# Reading a Binding Surface: Mutations Against Phloem Protein 2

The surface covered here is built mostly from loops, and it is rich in aromatic rings. Trp17, Tyr23, Trp47, Phe135 and Trp140 of the target lie close together, with the backbone of Cys46 among them. Beside them, a strand presents Glu49, His51 and Lys53, which add charge and polarity. The target is phloem protein 2, a plant lectin, from the fabids.

The binder is an 88-residue helical minibinder. It meets the target through an N-terminal loop (around residues 3 to 9), its second helix (around 34 to 49) and a few residues of its third helix. Structures and outcomes alike are computed predictions of interface quality, and no experiment stands behind them.

Target sequence: MGKNCFMFYARDLSITWSENNNYWTWRQLKDASEESIEIAELVDVCWLEVHGKFDTKKLSPASLYEVTFVVMLKCPARGWKIPVNVALNLPDGSKQERKVGMLQQPKEQWMEIPVGEFRTSPEMLGEIQVSMYEFDGGKWKGGLIIKGVKIQPKTTC

Starting design: QNSSKSEFLNEKQEKEFEKLLKKVKKVLKGKDDYRIEHFLHALLGRAFLNPEEKVSFEEFKEEAEEAGVDLSDEILEKIFDLYEEAIQ

Co-folded model of the target and the binder:
């Protein structure tokens, strides 16, 4: 019996300024099933702020899960010399955070940015918040495409 | 959960941005563009999160130019004064 996996697409996320076409463009992406999803293409912002909120209730019990952003850098992309912050806030009040260098990843390919991980338990029932943000550098950023957030089982070692 | 609200700024701080933007739009007499609005939001947000880090007018001017804001020094000084009022 397989463990539950979830993918939350860009429209399920809170993306600051995303309804202003000067900053973000929404595009359609069709998969093999001919269903389309919307992806968010960053045109230009100084204030990058993205959040997703998800309930752990539907995740498999007693399981290690990894939370990842699924993104792409276009060629060209600009403003990514400054690392980006990612964070995972868990129902028990704990927080996992780190900085990610975006230029160490191949452009024009989907990449997974690990944010954090947790094991499901009664203490972890509730809402998680996953975040990606950068706004201290004061530089305009562009060329990021956000597909969504993946919450999937991780193999324990 | 497609919200434009910031999780890092509270309602009072977002209200202060809206007040600043209204005053700036009057100074610009409707000639503002999206870069000015975004620049001011980012600058004000950083000031609220880092209140010990002051910005001089010369630094403000440099950041405005990097953001593509094309305004005279006289107009920039008026906007800077409004910004400084907003962060008090």

Each mutant below was compared with the working design, meaning the best design up to that point. The starting design was the first to hold that place.

## 1. Y34Q and R46K

This mutant changed two residues of the binder's second helix. Predicted affinity decreased sharply, so the working design stayed as it was. Tyr34 had rested against the target's Asn22 and Tyr23, with a backbone hydrogen bond to Tyr23, while Arg46 had covered Phe135 and Asp136. Neither replacement could be placed with confidence. Glutamine has no aromatic ring to offer Tyr23, which may have contributed.

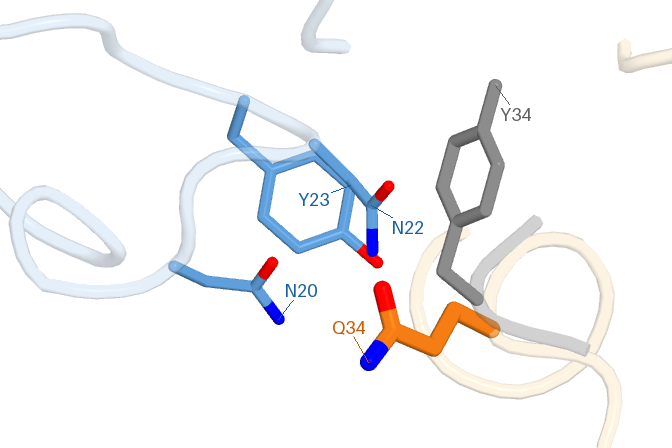
Y34Q with the old side chain in gray, the new one in orange and target residues Asn22 and Tyr23 in blue, the mutant laid onto the earlier pose. The close-ups each come from a single predicted structure, whose polar contacts are dashed; a bond that most other predictions lack is treated as absent in the text.

## 2. A42R and A47R

Here two alanines of the second helix became arginines. Predicted affinity increased greatly, and the mutant became the working design. Ala42 had touched only Trp47 of the target. Arg42 lay against Cys46 and Trp47, and its side chain hydrogen-bonded to the backbone of Phe135, Asp136 and Gly137. Arg47, like the alanine before it, made no lasting contact. Elsewhere, Tyr34 reached Trp140 and Glu66 reached Gly138, while Leu9 let go of Trp47. Ala67 exchanged its packing on Trp140 for a backbone hydrogen bond. Arginine's length and polarity probably helped at position 42, but the mutations were not separated.

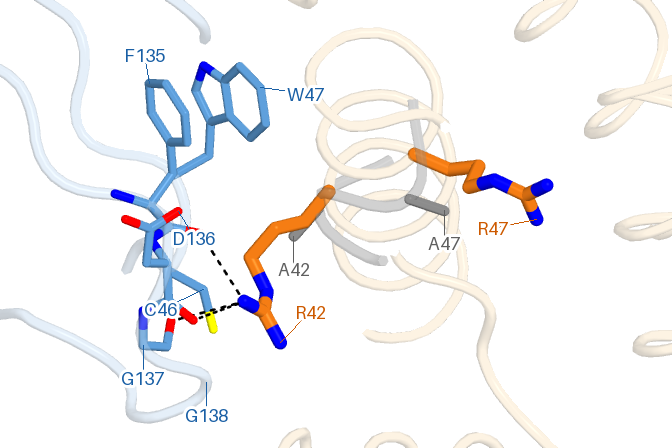
A42R and A47R, shown with target residues Cys46, Trp47, Phe135, Asp136 and Gly137.

## 3. R35I and R46S

Two arginines of the second helix were replaced, and there was a large decrease in predicted affinity. The working design was kept. Arg35 had lain against the target's Trp140, and Arg46 against Phe135. Confidence in the placement of both new side chains was lost. Neither isoleucine nor serine carries the broad, charged group at arginine's tip, a plausible reason for the drop.

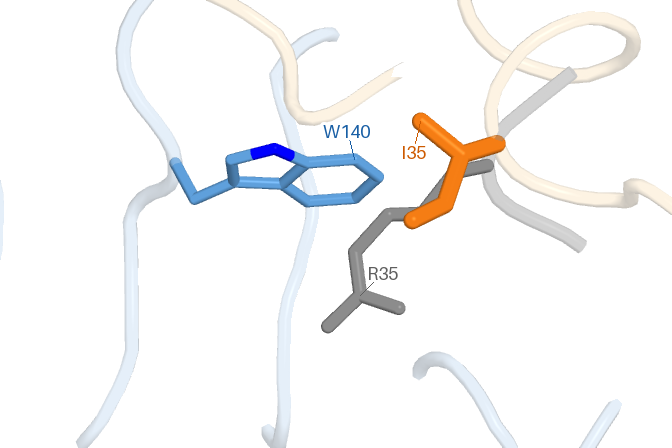
R35I beside target residue Trp140, the mutant laid onto the earlier pose.

## 4. R42Q and G45A

The next mutant altered the recently introduced Arg42 and its neighbor Gly45. Predicted affinity fell a long way, and neither mutation was carried forward. Arg42 had bonded to the backbone of the target's Phe135, Asp136 and Gly137, whereas Gly45 had only grazed Trp47. Neither new residue held a reliable position. Glutamine is shorter than arginine and uncharged, and alanine adds bulk where glycine had none; the result does not say which mattered.

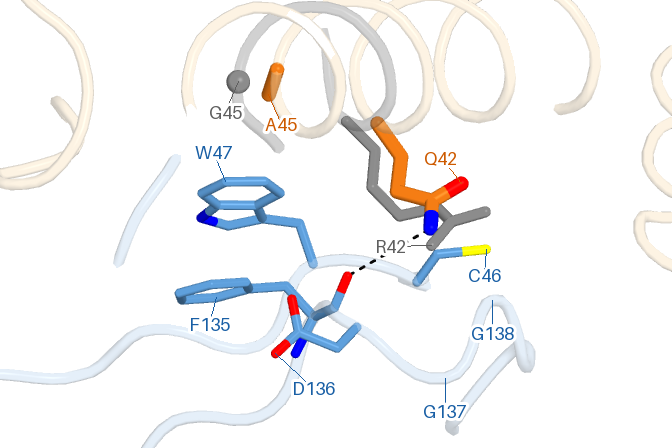
R42Q and G45A, shown with target residues Cys46, Trp47, Phe135, Asp136 and Gly137.

## 5. S4R and E7L

Both mutations fell in the binder's N-terminal loop. The mutant's predicted affinity was far lower, leaving the working design in place. Arg4 still lay against the target's Trp17, as Ser4 had. Glu7 had made a salt bridge with Lys53, touched His51 and formed a backbone hydrogen bond to Glu49; Leu7 kept no lasting contact. The whole pose shifted, and His41 came away from Trp47. Leucine has no charge to pair with Lys53, a likely part of the loss.

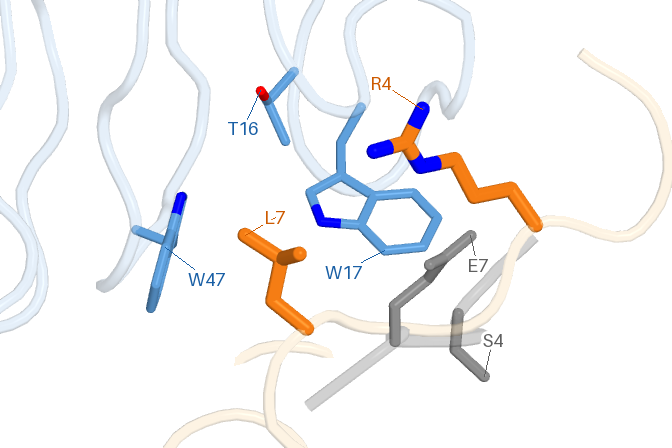
S4R and E7L, shown with target residues Thr16, Trp17 and Trp47, the old binder laid onto the new pose.

## 6. E7D and F8Y

This pair made two conservative changes in the same loop. Even so, predicted affinity decreased heavily, and the working design did not change. Glu7 had held Lys53 and His51 of the target, while Phe8 had nestled among Glu49, His51, Tyr133 and Phe135. The model was unsure where either replacement belonged. Aspartate keeps the negative charge but is shorter, and tyrosine puts a polar hydroxyl on a ring that had been wholly nonpolar. Either could have hurt.

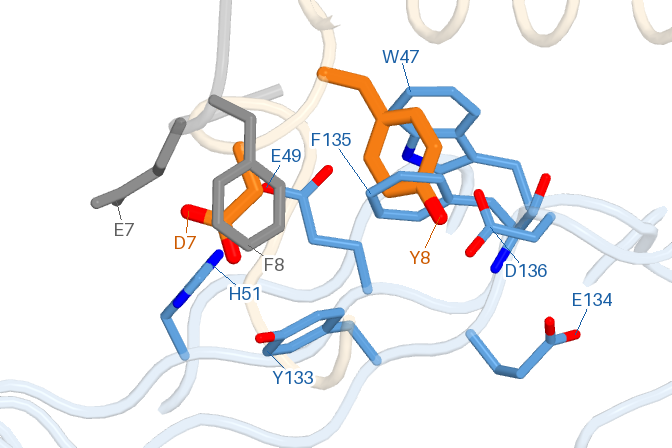
E7D and F8Y, shown with target residues Glu49, His51, Tyr133 and Phe135, the mutant laid onto the earlier pose.

## 7. S6M and E7R

Position 7 changed again, this time together with Ser6. Predicted affinity went down by a large margin, so both mutations were dropped. Ser6 had hydrogen-bonded to the target's Glu49, next to the contacts of Glu7 with Glu49, His51 and Lys53. The new loop had no trustworthy placement. Arginine would set a positive charge against Lys53 where there had been an attraction, and this probably counted against it.

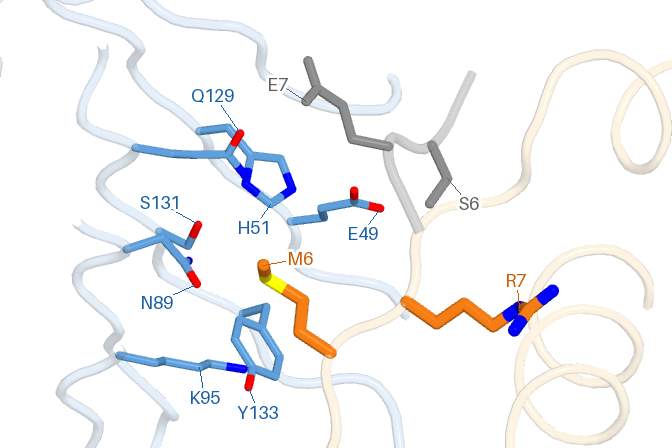
S6M and E7R, shown with target residues Glu49, His51 and Tyr133, the mutant laid onto the earlier pose.

## 8. H38W and R46S

In the second helix, His38 became tryptophan and Arg46 became serine. The outcome was a steep decrease in predicted affinity, and the working design survived. His38 had sat amid Trp17, Tyr23, Val45, Cys46, Trp47 and Trp140 of the target, with hydrogen bonds to Trp17 and to the backbone of Cys46 and Trp47. Arg46 had covered Phe135. Neither substitute settled confidently. Tryptophan is much larger than histidine and may not fit such a crowded site.

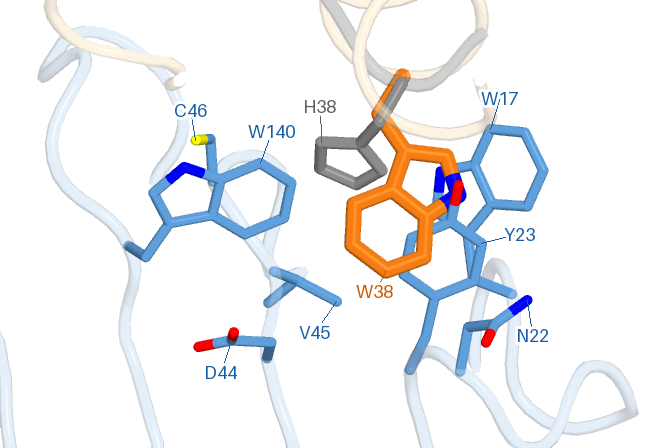
H38W among target residues Trp17, Tyr23, Val45, Cys46 and Trp140, the mutant laid onto the earlier pose.

## 9. Y34D and E66A

One mutation lay in the second helix and the other in the third. Predicted affinity was much reduced, and nothing was carried forward. Tyr34 had touched the target's Asn22, Tyr23 and Trp140, and Glu66 had rested on Gly138. Both contacts lost their confident placement. Aspartate, small and charged, cannot replace an aromatic ring among aromatic neighbors, which may explain part of the fall.

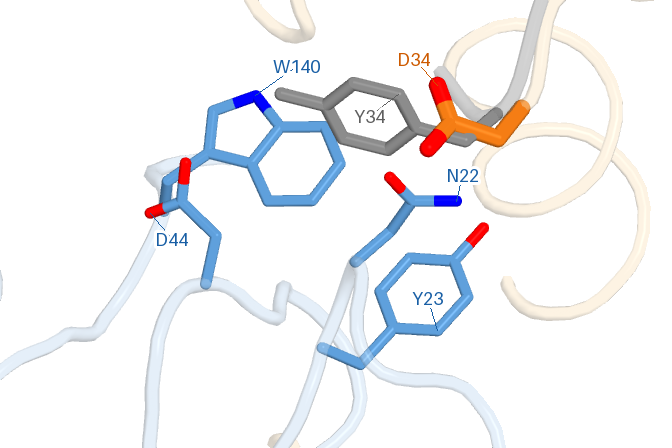
Y34D beside target residues Asn22, Tyr23 and Trp140, the mutant laid onto the earlier pose.

## 10. F8M and R35K

This mutant paired a loop mutation with one in the second helix. Again predicted affinity dropped greatly, and the working design stood. Phe8 had filled the space by Glu49, His51, Tyr133 and Phe135 of the target; Arg35 had lain along Trp140. No dependable pose emerged for either new side chain. Methionine is nonpolar but not aromatic, and lysine keeps the charge without arginine's broad tip, so both were imperfect stand-ins.

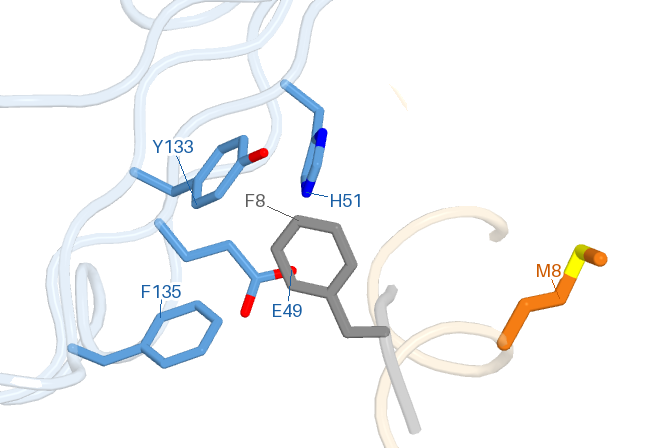
F8M beside target residues Glu49, His51, Tyr133 and Phe135, the mutant laid onto the earlier pose.

## 11. E7K and H38F

Two positions seen before were changed together. A large decrease in predicted affinity followed, and both original residues were retained. Glu7 had paired with the target's Lys53, and His38 had combined packing against the aromatic cluster with hydrogen bonds to Trp17, Cys46 and Trp47. Neither replacement was placed with confidence. Lysine would repel Lys53, and phenylalanine's side chain cannot form ordinary hydrogen bonds; either loss could be to blame.

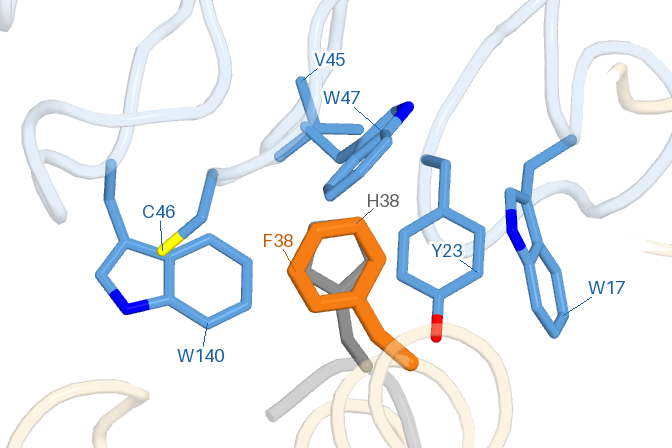
H38F among target residues Trp17, Tyr23, Val45, Cys46, Trp47 and Trp140.

## 12. H41F and R42A

Here His41 became phenylalanine, and Arg42 returned to the alanine of the starting design. Predicted affinity increased plainly, making this the new working design. His41 had touched the target's Trp17 and Trp47; Phe41 kept both and added Thr16. Ala42 held only Trp47, giving up Arg42's hydrogen bonds to the backbone of Phe135, Asp136 and Gly137. Ala67 regained its packing on Trp140 but lost its backbone hydrogen bond there, while Tyr34 left Trp140 and Glu66 left Gly138. A nonpolar ring between two tryptophans probably helped, though the two mutations were not tested apart.

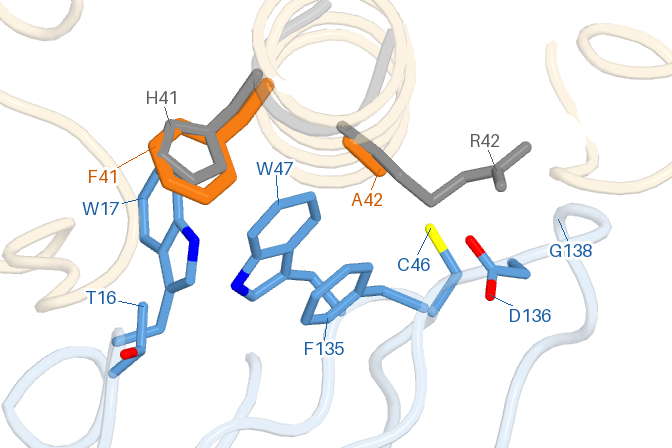
H41F and R42A, shown with target residues Thr16, Trp17, Cys46, Trp47 and Phe135.

## 13. G45D and E63A

The second helix and the third each took one mutation. Predicted affinity decreased drastically, and the working design remained. Gly45 had come only lightly against the target's Trp47, and Glu63 only lightly against Gly138. Both replacements lacked a confident position. Such faint contacts do not explain so large a loss, although aspartate does add bulk and charge beside Trp47.

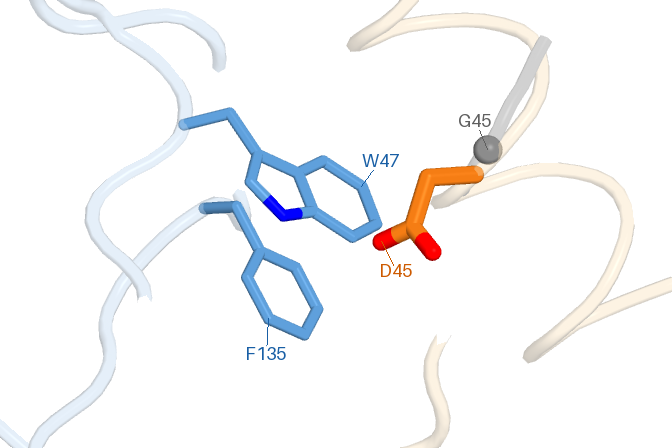
G45D beside target residues Trp47 and Phe135, the mutant laid onto the earlier pose.

## 14. S4I and H38E

A loop residue and the central histidine were mutated together. Predicted affinity decreased, plainly but not drastically, so neither change was kept. Ile4 still lay against the target's Trp17. Glu38 retained Trp17, Tyr23, Val45, Cys46 and Trp140, along with side-chain hydrogen bonds to the backbone of Cys46 and Trp47, and gained a backbone hydrogen bond to Tyr23. It lost the hydrogen bond to Trp17 and the packing on Trp47. Glutamate's lack of an aromatic ring may account for some of the decrease.

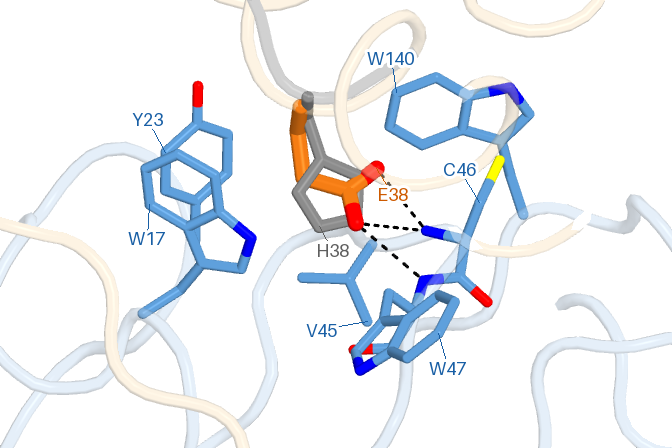
H38E among target residues Trp17, Tyr23, Val45, Cys46, Trp47 and Trp140.

## 15. F17A and E37K

The last mutant changed Phe17 in the first helix and Glu37 in the second. Its predicted affinity was clearly lower, and the working design was left unaltered. Phe17 and Glu37 had both lain against the target's Trp17. Ala17 made no lasting contact, and Lys37 merely brushed Tyr23. His38 also lost its hydrogen bond to Trp17, while Ala67 gained a backbone hydrogen bond to Trp140. Alanine is too small to replace a phenylalanine ring, a probable share of the loss.

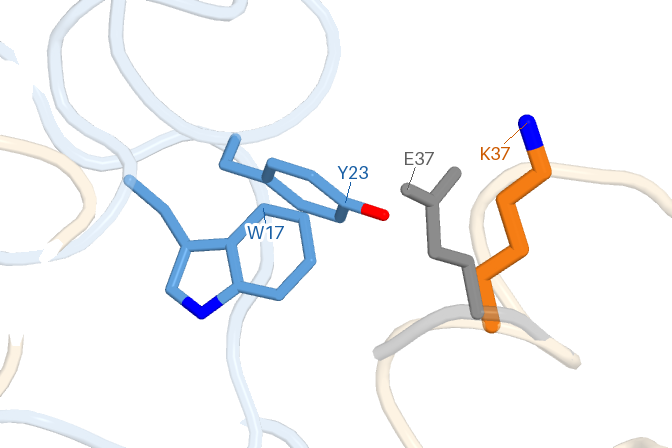
E37K beside target residues Trp17 and Tyr23.

## The final design

The mutant from trial 12 finished as the best design, with a large predicted gain in affinity over the start. It differs from the starting design only by H41F and A47R, since position 42 ended as alanine again.

Final design: QNSSKSEFLNEKQEKEFEKLLKKVKKVLKGKDDYRIEHFLFALLGRRFLNPEEKVSFEEFKEEAEEAGVDLSDEILEKIFDLYEEAIQ

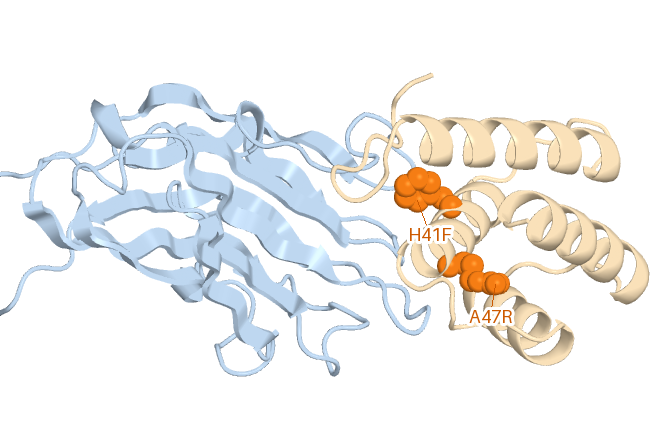
The whole final complex, with the target in pale blue, the binder in pale orange and the side chains that differ from the start as orange spheres.

## What this target wants from a binder

The predictions favor a binder that meets the target's aromatic loops with well-matched rings and its charged strand with a matching charge. In the loop, they favor glutamate at position 7, facing Lys53: leucine, aspartate, arginine and lysine all went with large losses, though always beside a second mutation. Phenylalanine is favored at position 8, where tyrosine and methionine fared badly in the same paired way.

On the second helix, histidine suits position 38, where it combines packing with hydrogen bonds; tryptophan, phenylalanine and glutamate all accompanied decreases. Tyrosine at 34 and arginine at 35 and 46 also look worth keeping, and even lysine did not stand in for either arginine. Phenylalanine at 41 is favored between Trp17 and Trp47.

Some positions remain uncertain. Both arginine and alanine at 42 appeared in improved mutants, so that site depends on its surroundings. Arg47 came in with a large gain but touches nothing steadily, so its role is unexplained. Gly45 is best left alone, as both replacements coincided with large losses.

What the predictions advise against is reversing the charge near Lys53, trading rings for small or polar side chains beside the tryptophans, and assuming that a similar residue will do the same job.